Side-chain substitutions in a minibinder against a Celeribacter YbjN domain-containing protein

The site on the target, a YbjN domain-containing protein from Celeribacter, presents a chemically mixed surface. Its strands expose tyrosines and arginines close to a group of aspartates, so a binder must accommodate aromatic rings and charges of both signs while paying the cost of displacing water from them.

Target sequence: MLRSTALSATFGALMTLTALPAWAETSVLTFDDLDTFEELLSGFGSVERDTDGEDDPMFRGRISGVPYTLYFYGCENHRDCNNGTFVAYFDGADYSTDAGTINDYNNGYRFGKASVDGDGDLEINYSFAFKGGITREALDDTFDWWRVILEQAEEHFE

Starting binder, 74 residues: SNRTLVEAAQDFVRRARKRDAPEARSLAERFRAFLEEGARVEGDPEGERRLRRAIDALKDEFFEFKSEWNAQNR

Predicted complex (target, then binder):
């Protein structure tokens, strides 16, 4: 005969899973985000991922019927690249490729570079850097400039 | 200035043969086949349009090859 031992089990302050701080920062894209690069490029036309003759990643695409290649540079072990170059070719027999027309393009437009290669064909290229990361918006704008560059080149050299 | 499809194909054969590579030889052979087809479709507007599209597609392949060639040799 003796009642009681409702000993209250220790009210352990359950170590609350305090909500970890939500980290809010502007996301940037790097070479780890090639799926996102491909997604953004697909908004401008067909695109597929490939590797070049050095086993480096690249994209092949088409914008408004113009085929192009995007090469990556500044790489370590075929990865962690930090800049890219868009390249497109136009048949020199179908376009105006004299030195004056080339100079007018290069002086008249900001981002594209025109040259004539050893076969007499027109090369249009456009390089961009993303070392340290690039926002999705800035990358999309970079790719939209490639569309503009190609449109300007086709009209200018026609 | 524009050139005929035959002239274009002849010119691409010469361009491809400047490069000592299996891909270049294959491209040259395929362009040469278009020279023969060009003679057969002369005066046939539908045949000429089909041939033009095929030559344009092969030209795209040639520029892909050249792009990689130039990138490797810079």
């Amino acid at each position: 005969m003796l009642r009681s031992t409702a000993l209250s089990a220790t009210f352990g302050a359950l170590m609350t899973l305090t909500a970890l701080p939500a980290w809010a920062e502007t996301s940037v894209l790097t070479f780890d985000d090639l799926d996102t690069f491909e997604e953004l490029l697909s908004g401008f036309g067909s695109v597929e991922r490939d590797t070049d003759g050095e086993d480096d990643p690249m994209f092949r695409g088409r914008i408004s019927g113009v085929p192009y290649t995007l090469y990556f540079y500044g790489c370590e072990n075929h990865r962690d690249c930090n800049n890219g170059t868009f390249v497109a070719y136009f048949d020199g027999a179908d376009y105006s490729t004299d030195a004056g027309t080339i100079n007018d393009y290069n002086n008249g437009y900001r981002f594209g570079k025109a040259s004539v290669d050893g076969d007499g064909d027109l090369e249009i290229n456009y390089s961009f850097a993303f070392k340290g990361g690039i926002t999705r918006e800035a990358l999309d704008d970079t790719f939209d400039w490639w569309r503009v560059i190609l449109e300007q080149a086709e009209e200018h050299f026609e | 200035s524009n050139r005929t499809l035959v002239e274009a194909a002849q010119d691409f054969v010469r361009r491809a043969r400047k490069r000592d590579a299996p891909e270049a030889r294959s491209l040259a052979e395929r362009f040469r086949a278009f020279l023969e087809e060009g003679a057969r479709v002369e005066g046939d507007p539908e045949g000429e349009r089909r041939l033009r599209r095929a030559i344009d597609a092969l030209k795209d392949e040639f520029f892909e090859f050249k792009s990689e060639w130039n990138a490797q040799n810079r």

All structures and effects on binding described here are a prediction model's estimates, presumably reasonable but never measured. Each mutant is made from the best design so far and compared with it.

The first mutant, F12R, scores far below the starting design. In binder helix 1, F12 lies against target D91, whereas the arginine mutant cannot be placed on the target with confidence. Although arginine could in principle pair with aspartate, it apparently cannot replace the packing of the ring.

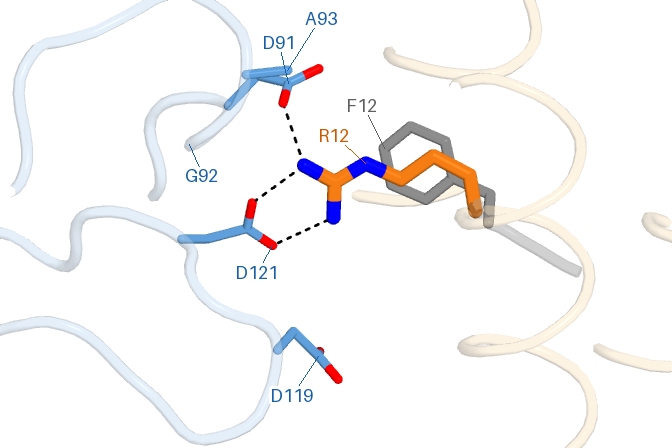
F12R near target D91, D119 and D121, with the old side chain in gray, the new one in orange and target residues in blue. Dashes in these pictures mark polar contacts in a single prediction; the text counts only contacts that most of the models share.

R17E is predicted to bind much more tightly and becomes the best design so far. Neither residue at this helix 1 position makes a lasting target contact, so contacts do not explain the gain. Glutamate may ease repulsion within a strongly basic stretch of the binder.

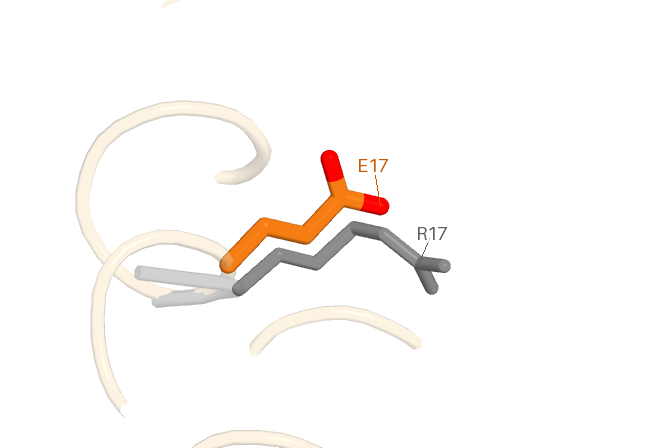
R17E, with no target residue close enough to be drawn.

With K66I, predicted affinity is far lower. K66, in binder helix 3, rests on target Y89 and forms salt bridges with target D117, D119 and D121. Isoleucine offers no charge to this acidic cluster, a likely reason why the mutant has no reliable binding mode.

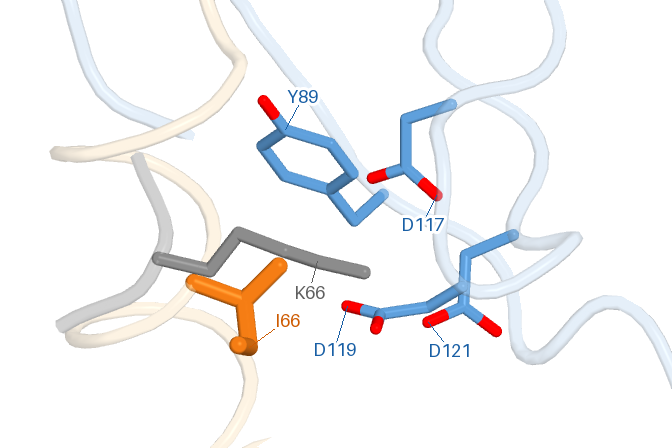
K66I laid onto the earlier design's pose, with target Y89, D117, D119 and D121.

The double mutant R3N/E68F ranks worse. In the binder's N-terminal loop, asparagine gives up the salt bridges of R3 to target D91 and D94 and its packing against A93. In helix 3, E68 lies against target M58 and Y71, while F68 meets D50, M58 and R60 and makes a backbone hydrogen bond to T69. Other contacts shift too, with binder S67 losing its hydrogen bond to target Y71. The cost cannot be assigned to either edit alone.

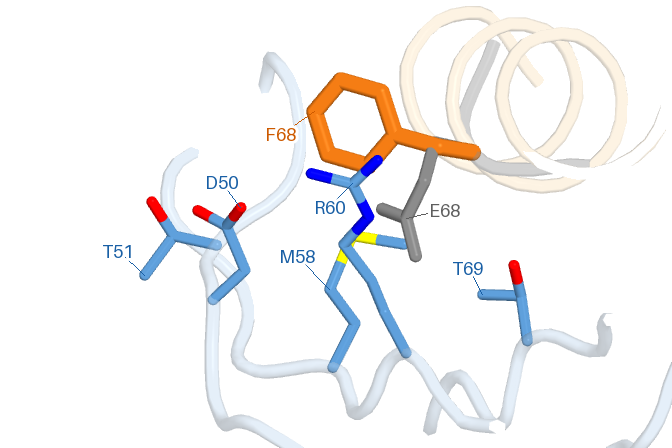
E68F with the old binder laid onto the new pose, near target D50, M58, R60 and T69.

R15K is predicted to stabilize the complex and is carried forward. Lysine in helix 1 keeps the arginine's salt bridges to target D91 and D121 and its packing against D119. The unchanged partners leave the gain unexplained, though the smaller charged group may fit more easily among the aspartates.

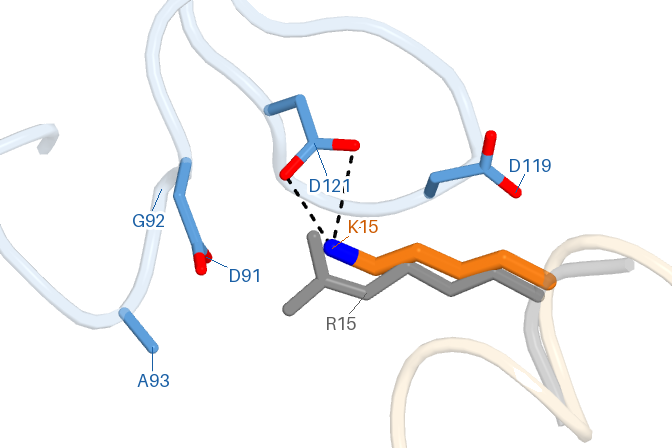
R15K beside target D91, D119 and D121.

K66A ranks far worse than the best design so far. Alanine removes both the chain that lies on target Y89 and the amine that pairs with D117, D119 and D121, and the binder's placement again becomes uncertain. Since small and bulky nonpolar residues fare alike, the lysine's charge and reach probably matter most.

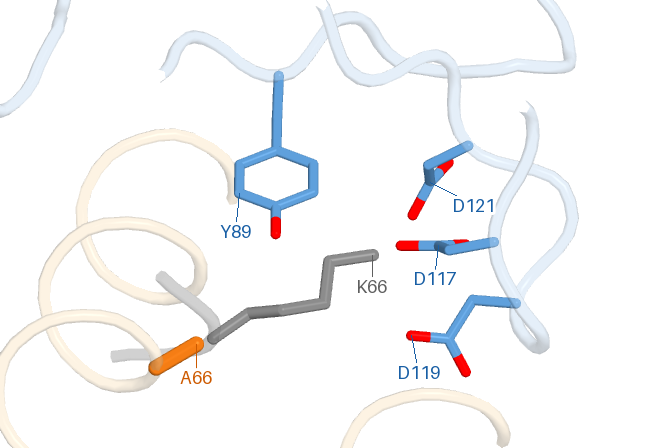
K66A laid onto the earlier design's pose, with target Y89, D117, D119 and D121.

R3M leaves predicted affinity about the same and is not kept. Methionine preserves the contact with target A93 but cannot form the salt bridges to D91 and D94, and binder S1 now touches target D94. These salt bridges seem to add little, perhaps because water competes for them at the end of the chain.

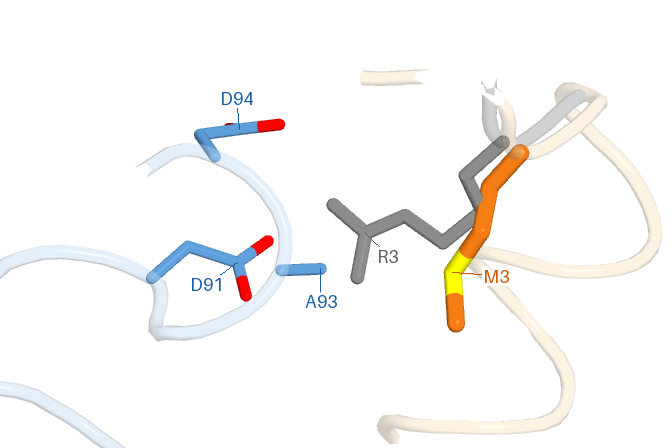
R3M near target D91, A93 and D94.

F12P is predicted to bind far more weakly. The packing against target D91 disappears, as do the salt bridge from binder K15 to D91 and the contacts of binder R3 with target A93 and D94. Proline may distort helix 1, but the similar result with arginine suggests that losing the ring is itself costly.

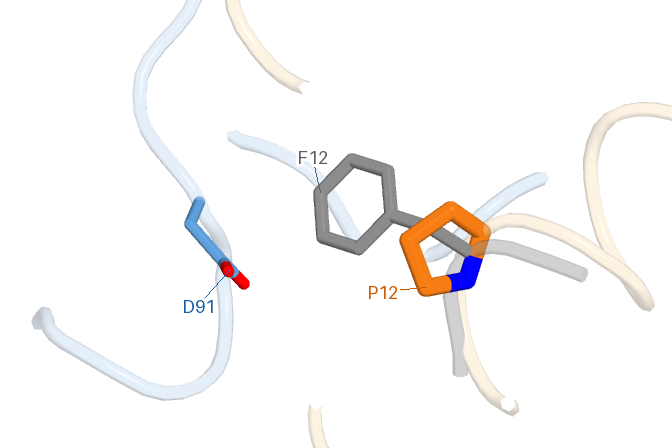
F12P next to target D91.

R74N scores about level with the best design so far, which stays in place. The binder's last residue loses its salt bridge to target E123, and asparagine finds no lasting partner. This terminal ion pair appears dispensable.

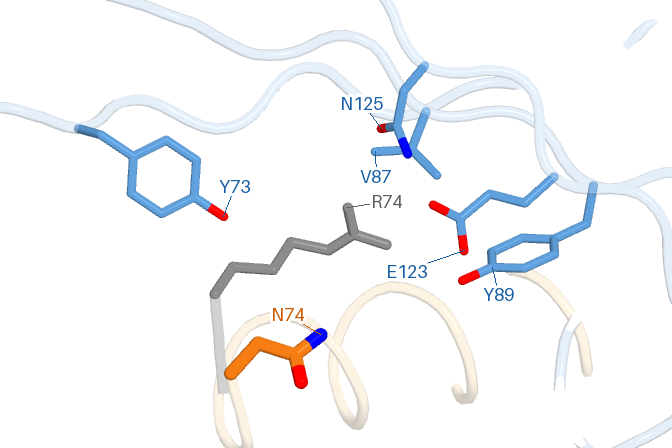
R74N near target Y73, Y89 and E123.

Predicted affinity is higher for L35A/E68D, and both edits are carried forward. Position 35, in binder helix 2, has no persistent target contact before or after. At position 68, the shorter aspartate gives up packing against target M58 and Y71, keeps the salt bridge to R60 and the backbone hydrogen bond to Y71, and adds a further hydrogen bond to Y71. A better polar fit is plausible, but its effect cannot be separated from that of L35A.

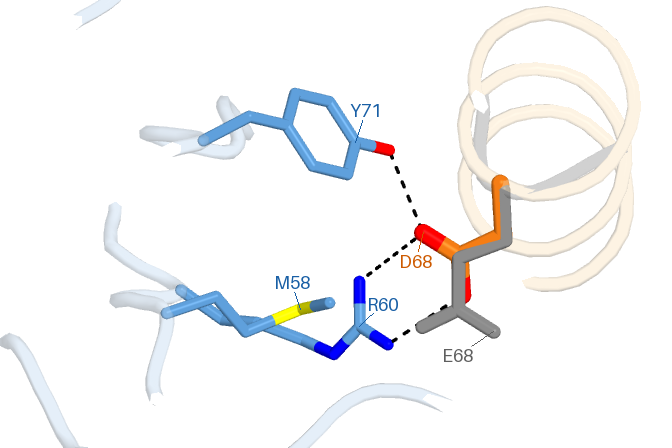
E68D with target M58, R60 and Y71.

F63Q/D68R is predicted to destabilize the complex. In binder helix 3, F63 lies across target Y89, F90, D91 and D121, whereas glutamine packs only against Y89 and hydrogen bonds to D121. R68 loses the hydrogen bonds to target Y71 and puts a positive charge beside R60 in place of a salt bridge. Binder R74 also moves from target E123 to D52 and Y73. Reduced packing, repulsion or both could account for the decline.

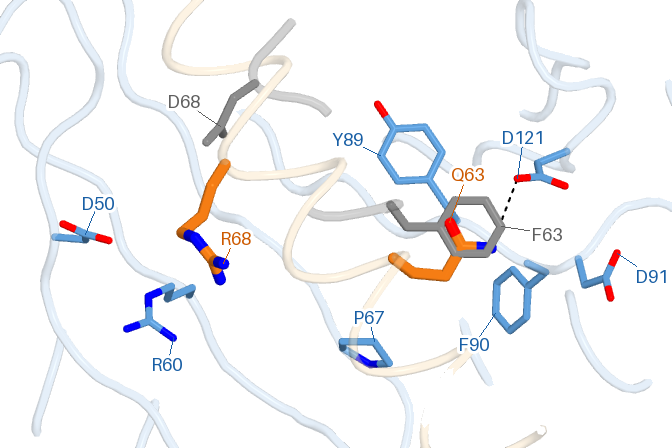
F63Q/D68R among target R60, Y89, F90, D91 and D121.

R53E makes no appreciable difference to the ranking and is not adopted. Neither side chain at this helix 3 position engages the target steadily, consistent with its tolerance of charge reversal.

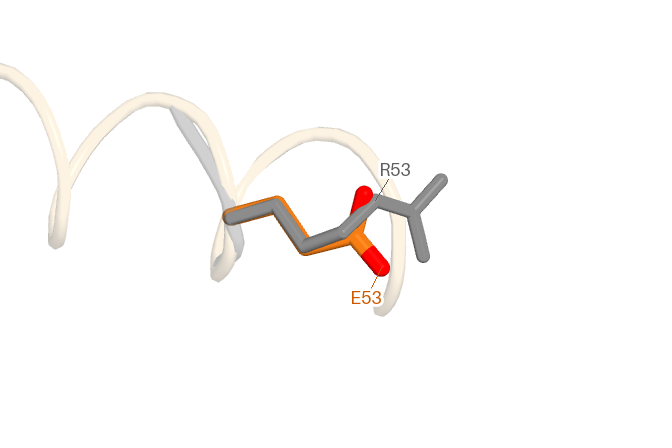
R53E, with no target residue near enough to be shown.

K59E is predicted to bind about as tightly as the best design so far, so lysine stays. The edit removes salt bridges from helix 3 to target D91 and D94 and brings a negative charge near D91. A new backbone hydrogen bond between binder S1 and target D94 may compensate, but the contacts do not fully explain the tolerance.

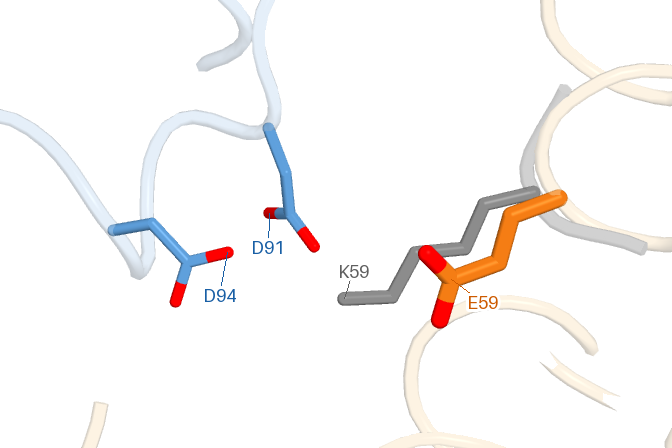
K59E beside target D91 and D94.

R3L ranks about the same and is set aside. Leucine only grazes target A93 and lacks the arginine's salt bridges to D91 and D94. Together with R3M, this suggests that the position does not need a charge.

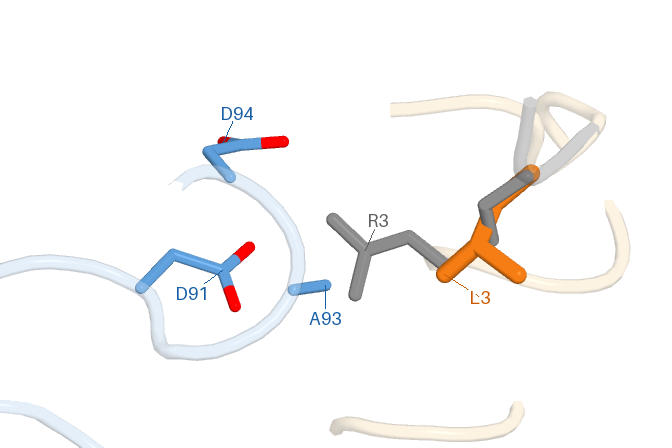
R3L near target D91, A93 and D94.

With D60E, predicted affinity is essentially unchanged, and aspartate is retained. Either acid in helix 3 pairs with target R62 and rests against P67, so there seems to be room for the extra methylene but no benefit from it.

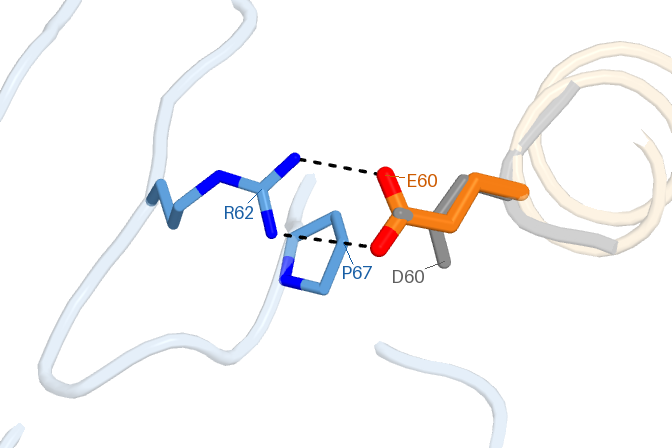
D60E with target R62 and P67.

R74Y scores on a par with the best design so far and is not kept. The salt bridge to target E123 is lost, and the ring forms no stable contact with the nearby target tyrosines. As with R74N, the binder's terminus appears to contribute little.

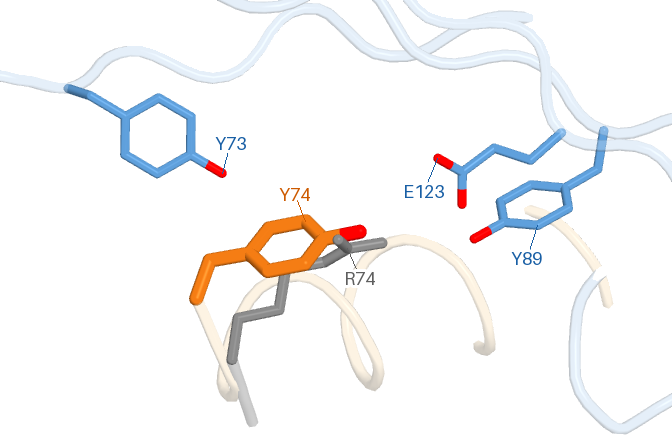
R74Y near target Y73, Y89 and E123.

E64K has little effect on the predicted stability of the complex and is not carried forward. Both side chains extend from helix 3 to lie against target R60, but lysine turns a salt bridge into a meeting of like charges. The retained packing, or the freedom of the amine to turn toward water, may soften the penalty.

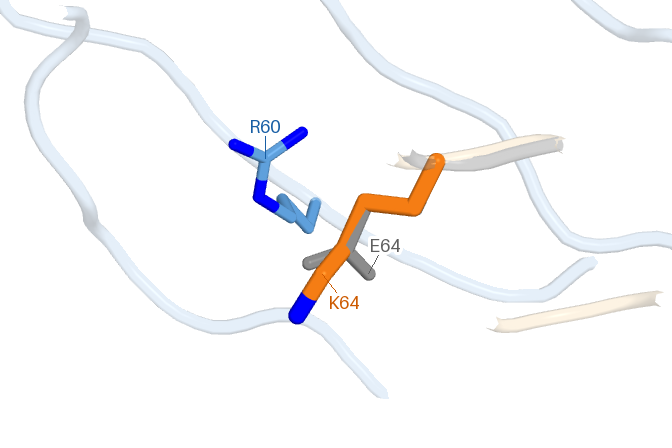
E64K beside target R60.

The best design overall is R15K/R17E/L35A/E68D, which ranks far better than the start and has a confidently predicted interface.

Final sequence: SNRTLVEAAQDFVRKAEKRDAPEARSLAERFRAFAEEGARVEGDPEGERRLRRAIDALKDEFFEFKSDWNAQNR

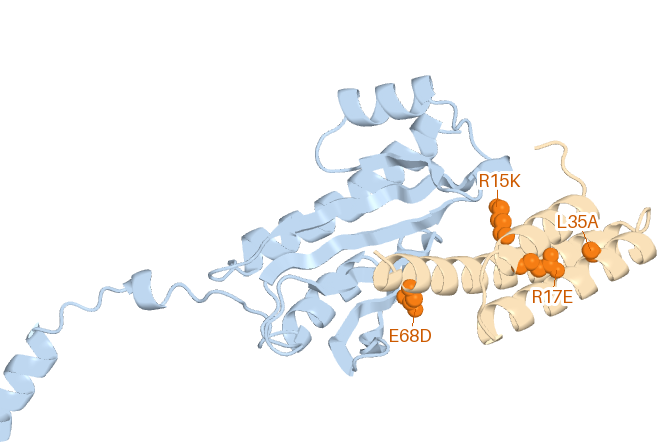
The final complex, with the target in pale blue, the binder in pale orange and side chains that differ from the start as orange spheres.

The predictions favor a binder that meets the target's aspartates with positive side chains from helices 1 and 3, supported by aromatic packing. The clearest preferences are for lysine at binder position 66, facing target D117, D119 and D121, and phenylalanine at position 12, against target D91. Lysine is preferred to arginine at binder position 15, and glutamate to arginine at position 17, outside the contact surface. Evidence from paired edits alone also supports binder F63 over target Y89 and F90, and a short acid at binder position 68 beside target R60 and Y71, the latter introduced together with A35.

Binder positions 53, 59, 60, 64 and 74 tolerate the substitutions tried, and position 3 accepts methionine or leucine, so a modelled salt bridge is not always an important one. The predictions argue against nonpolar replacements for K66, against arginine or proline in place of F12 and, less certainly, against removing the ring at position 63 or placing a bulky aromatic or positive side chain at position 68.